Antibody design against the sulfur reduction protein DsrE

The target was sulfur reduction protein DsrE from the Asgard group, possibly one domain of it: MEMERVLIIFRKGPYGHINSLEGIRIAQGLLVLDVEADAVFIDDGVFNLVKDQNPTGIGHHSVMGALEAMHRYDIPIFACKQSMQKRGLTIEDIDPALEVKVISLEELSDLLLQAEATIAL

The starting antibody Fv, numbered sequentially along each chain, was: VH: QVHLVQSGAEVKKPGASVKVSCKASGYTNTSRRLHWVRQAPGQRLEWMGWIIPKTAFARYSQKFQDRVTITRDTSASTAYMELSSLRSEDTAVYYCALNLGPRAGVPFDIWGQGTMVTVSS VL: DIVMTQSPDSLAVSLGERATINCKSSQNLFDILDGKNLLAWYQQKPGQPPKLLFYWASTRASGVPDRFSGSGSGTDFTLTISSLQAEDVAVYYCHQAYDRVQTFGGGTKVEIK

All structures and outcomes here came from computer predictions, and real binding may differ.

The first candidate was VH S31->F, in CDR-H1. The serine lay against target R5 and hydrogen-bonded to it through its own backbone. The result was a predicted loss against the baseline, the best design so far. No reliable pose emerged, though a phenyl ring may have been too bulky for so close an approach.

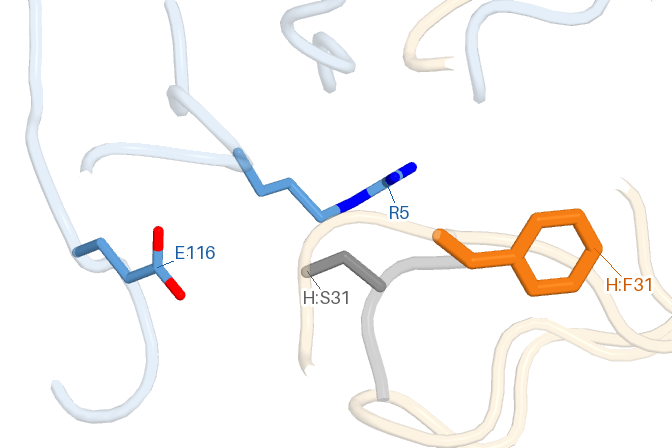
VH S31->F near target R5 and E116, with the old side chain gray, the new one orange and target residues blue. Each close-up shows one of several predicted models, with close polar atoms joined by dashes; the text follows the consensus of the predictions, so the two can differ.

VL R100->D changed a CDR-L3 arginine that rested on target E99 and formed a salt bridge with it. This candidate was a poorer predicted binder. Its placement was uncertain, but aspartate could not have supplied the positive charge that E99 had paired with.

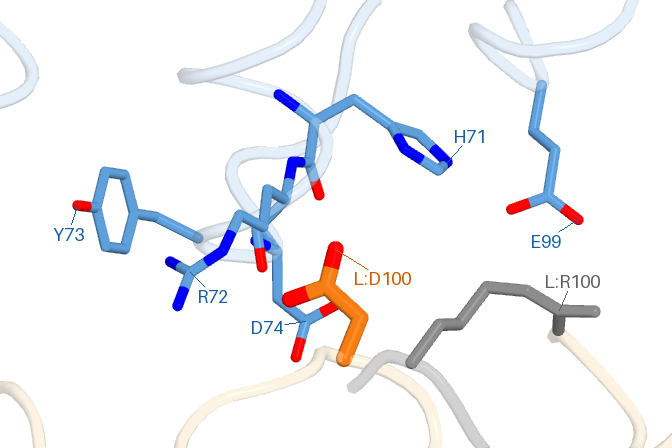
VL R100->D with target H71, R72, D74 and E99.

VH F57->W enlarged a CDR-H2 ring that packed against target P76, F78 and K101. A predicted loss followed, with no dependable model of the complex. Tryptophan kept the aromatic character, so size or shape was the likelier problem.

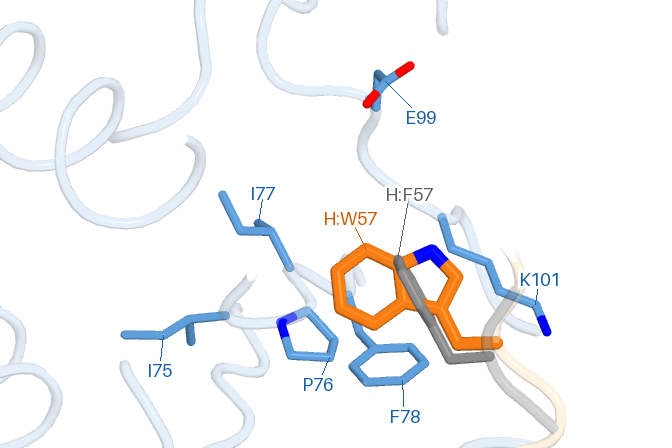
VH F57->W with target P76, F78 and K101.

VH R33->W replaced a CDR-H1 arginine that formed a salt bridge with target E36 and hydrogen-bonded to the backbone of D74, although it sat near the like charge of target R5. The candidate was a poorer predicted binder and could not be placed reliably. Pairing with the acidic surface probably mattered more than any repulsion from R5.

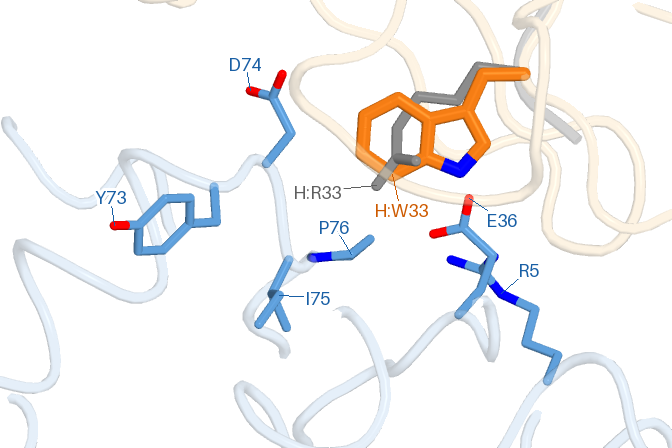
VH R33->W with target R5, E36 and D74.

VH N29->S altered a CDR-H1 residue with no consistent target contact. It brought a predicted gain and became the baseline. The serine made no consistent contact either, and VH R59 stopped packing against target H71, so the contacts did not explain the improvement.

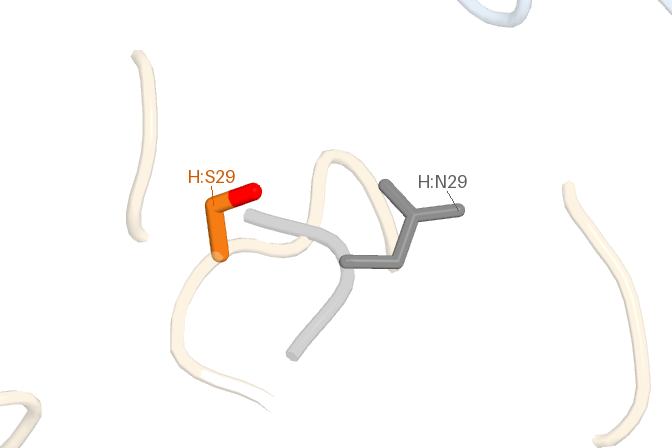
VH N29->S, with no target residue near enough to be drawn.

VH T55->H/A104->N changed two loops at once. In CDR-H2, T55 had touched target L111, and in CDR-H3, A104 had touched target D74. The pair gave a large predicted gain and was carried forward. The histidine hydrogen-bonded to target D38 and packed against P76, F78 and L111, while the asparagine hydrogen-bonded to the backbone of target L31. VH S31 also gained a hydrogen bond to target E4. A polar ring plausibly suited a patch mixing an acid with nonpolar side chains, but neither replacement was tested alone.

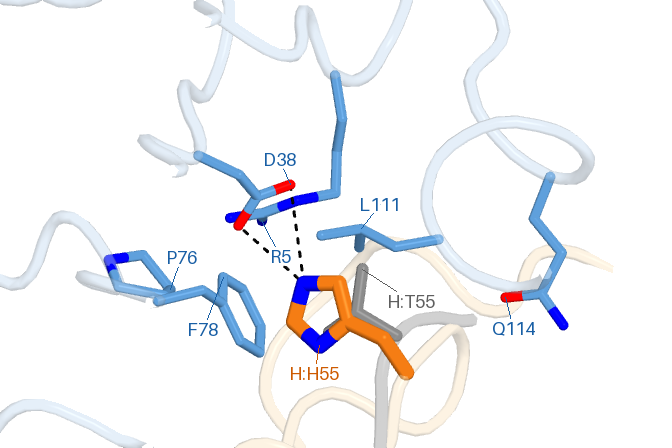
VH T55->H with target D38, P76, F78 and L111.

VH R103->S shortened a CDR-H3 arginine that lay against target E4, D34 and E36, holding D34 through a salt bridge and backbone hydrogen bonds. The outcome was a predicted loss. Serine still hydrogen-bonded to target D34, but the salt bridge and the contacts with E4 and E36 were gone. This acidic stretch seemed to favor a long, positive side chain.

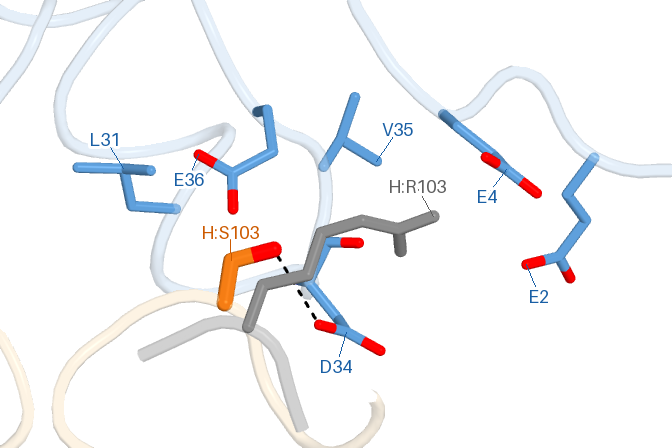
VH R103->S with target E4, D34 and E36.

VH K54->G/VL D31->T removed two charges. The CDR-H2 lysine had formed a salt bridge with target E116 and a hydrogen bond to the backbone of Q114. The CDR-L1 aspartate had paired with target R72 and hydrogen-bonded to Y73. Predicted binding was about unchanged, and the baseline stayed. Glycine only grazed Q114, threonine made no lasting contact, and VL Y98 no longer packed against target R72. These salt bridges may have contributed little, as often happens when water competes for the charges.

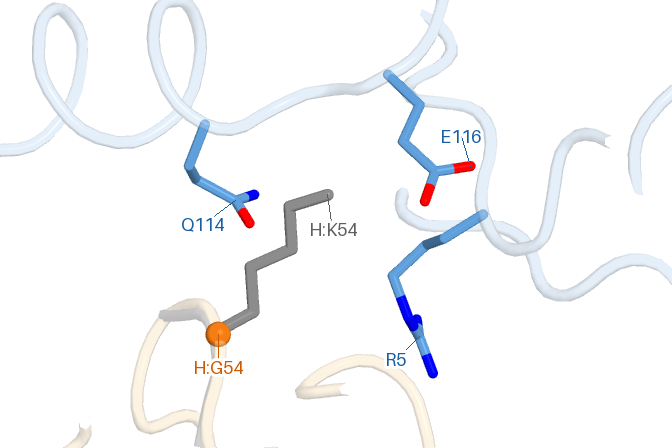
VH K54->G with target R5, Q114 and E116.

VH I52->F put a ring in place of a CDR-H2 isoleucine that packed against target R5 and P76. This was a much poorer predicted binder, with no trustworthy pose. The space by those two residues may have fitted a branched aliphatic group but not a larger, rigid ring.

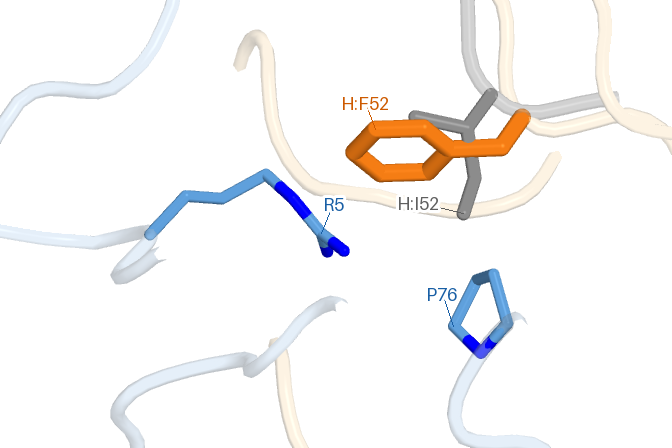
VH I52->F with target R5 and P76.

VL Q102->R added a charge in CDR-L3, where the glutamine had made no regular contact with the target. The candidate was a better predicted binder and became the baseline. The arginine formed a salt bridge with target D74, and VH R33 exchanged its hydrogen bond to that residue's backbone for a salt bridge with its side chain. Surrounding this aspartate with positive charge was the likely benefit.

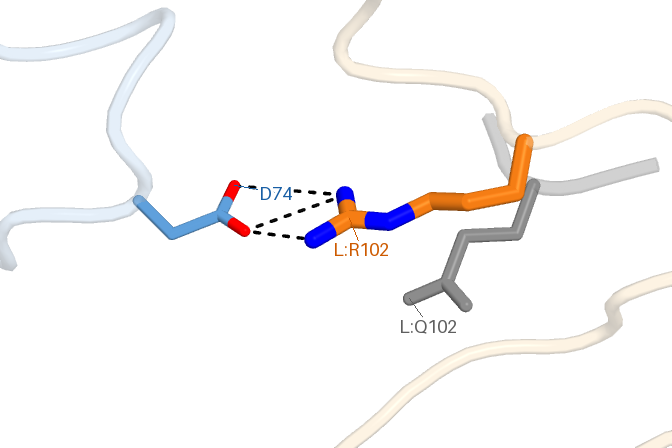
VL Q102->R with target D74.

VL D34->I changed a CDR-L1 aspartate that only brushed target V32. Predicted binding held level, so the replacement was not kept. Isoleucine packed against target Y73, but this added nonpolar contact apparently counted for little.

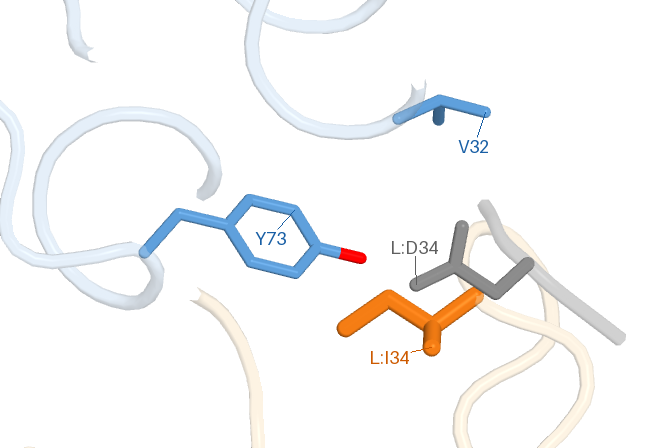
VL D34->I with target V32 and Y73.

VH K54->L replaced only the lysine that engaged target Q114 and E116. There was no clear predicted gain or loss, and the baseline remained. Leucine still leaned on Q114 but made neither polar bond, and VH R103 lost a salt bridge with target E36. Together with the earlier glycine, this suggested that the lysine's charge was dispensable.

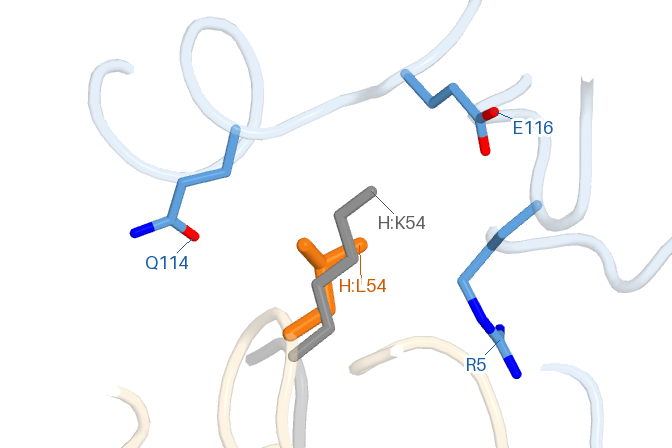
VH K54->L with target R5, Q114 and E116.

VL R100->L changed the arginine paired with target E99, which by then also packed against H71. A large predicted loss resulted, and the binder could not be positioned with confidence. Since both an acidic and a nonpolar replacement had fared poorly, the position probably needed arginine's positive charge and reach.

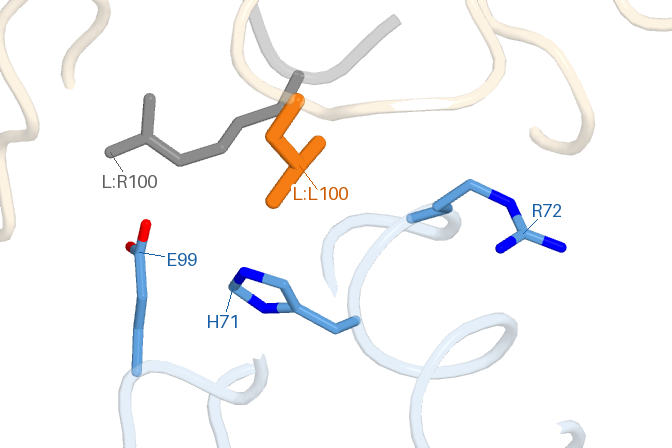
VL R100->L with target H71, R72 and E99.

VH R103->G/G105->L moved bulk along CDR-H3. In this baseline, R103 lay along target D34, V35 and E36, with hydrogen bonds to D34 and a salt bridge to E36, while G105 had no stable contact. The pair was a poorer predicted binder. The new glycine scarcely reached target D34, and leucine packed against target Y73. VH R32 picked up bonds to target D34 and E36, but VH R33 lost its salt bridge with D74. Removing R103 was a plausible cause, given the serine result, although the leucine could also have contributed.

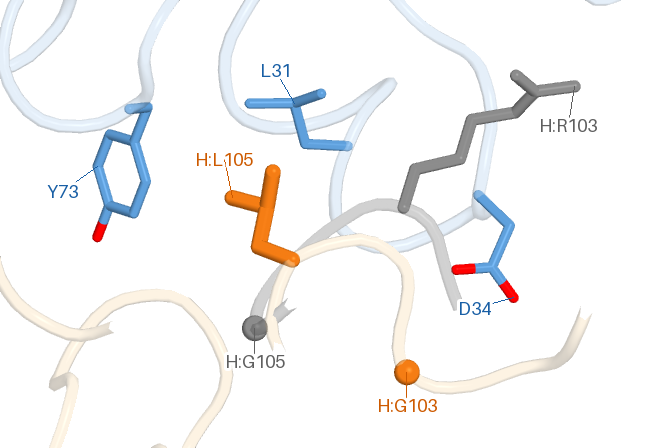
VH R103->G/G105->L with target L31, D34 and Y73.

VL D34->T placed a small, neutral side chain where the aspartate had skimmed target V32. The prediction was essentially the same, and the baseline was retained. Threonine made no persistent contact, consistent with a position at the edge of the interface.

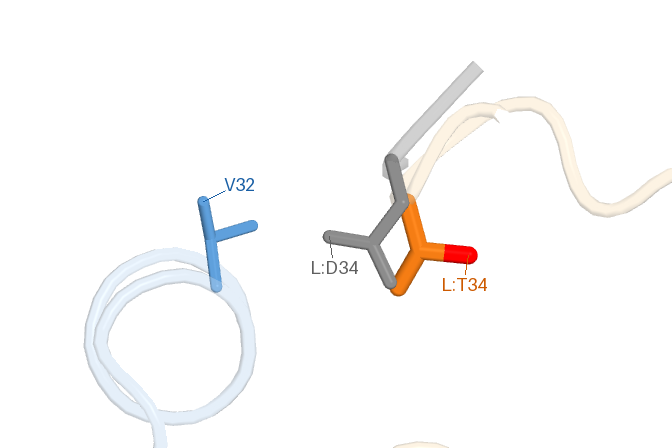
VL D34->T with target V32.

VH R103->F/VL R100->G replaced the arginines that paired with target E36 and E99, respectively. The candidate showed a large predicted loss. Phenylalanine packed against target L31 and E36 and kept a backbone hydrogen bond to D34, while glycine made only glancing contact with target R72 and D74. Both salt bridges disappeared, as did that between VH R33 and target D74. Lost charge pairing probably explained the result, though each replacement's share was unknown.

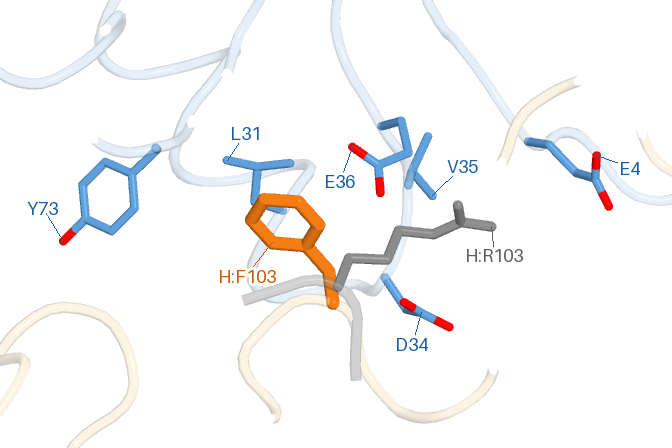
VH R103->F with target L31, D34, E36 and Y73.

VL D34->Y introduced an aromatic ring in place of the aspartate at the fringe of target V32. Predicted binding was about equal to that of the baseline, which stayed. Tyrosine packed against target L31 and Y73, while VH R103 lost its salt bridge with target E36. With isoleucine, threonine and tyrosine all neutral in effect, extra contact here did not appear to help.

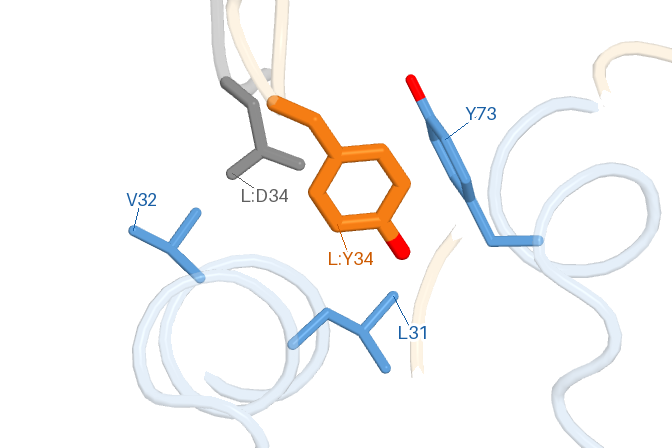
VL D34->Y with target L31, V32 and Y73.

The best design overall carried VH N29->S/T55->H/A104->N and VL Q102->R. It was a much better predicted binder than the starting antibody, and its interface was modelled with confidence. In that model, VH S29 hydrogen-bonded to target E4 and VH N104 rested against target Y73, contacts not seen when those replacements were first made.

Its sequence was: VH: QVHLVQSGAEVKKPGASVKVSCKASGYTSTSRRLHWVRQAPGQRLEWMGWIIPKHAFARYSQKFQDRVTITRDTSASTAYMELSSLRSEDTAVYYCALNLGPRNGVPFDIWGQGTMVTVSS VL: DIVMTQSPDSLAVSLGERATINCKSSQNLFDILDGKNLLAWYQQKPGQPPKLLFYWASTRASGVPDRFSGSGSGTDFTLTISSLQAEDVAVYYCHQAYDRVRTFGGGTKVEIK

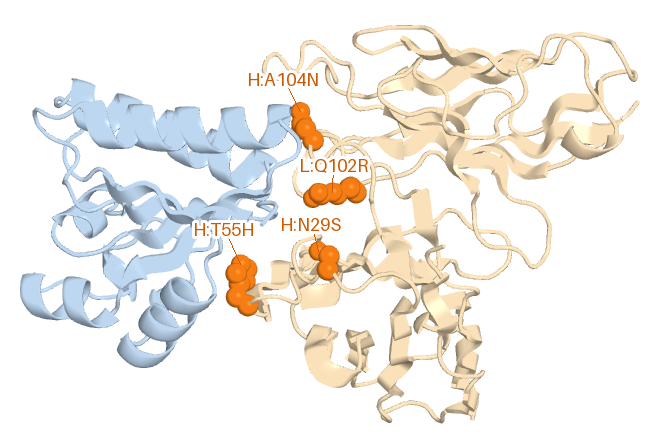
The final complex, with the target pale blue, the binder pale orange and the side chains that differ from the start as orange spheres.

Above all, the predictions favored long, positive side chains facing the target's acidic residues: arginine at VH 33 for target E36 and D74, at VH 103 for D34 and E36, at VL 100 for E99, and at VL 102 for D74. VH R59, never varied, also paired with target D74 and E99. Around target R5, P76 and F78, they favored a close fit of modest size, with serine at VH 31, isoleucine at VH 52 and phenylalanine at VH 57. Histidine at VH 55, reaching target D38, was favored in combination with asparagine at VH 104, and serine was preferred to asparagine at VH 29.

VH 54 and VL 34 tolerated varied side chains without a predicted gain, and VL 31 accepted threonine in the one pair tested. The changes to avoid, by these predictions, were removing the arginines at VH 33, VH 103 or VL 100 and introducing larger aromatic groups at VH 31, 52 or 57.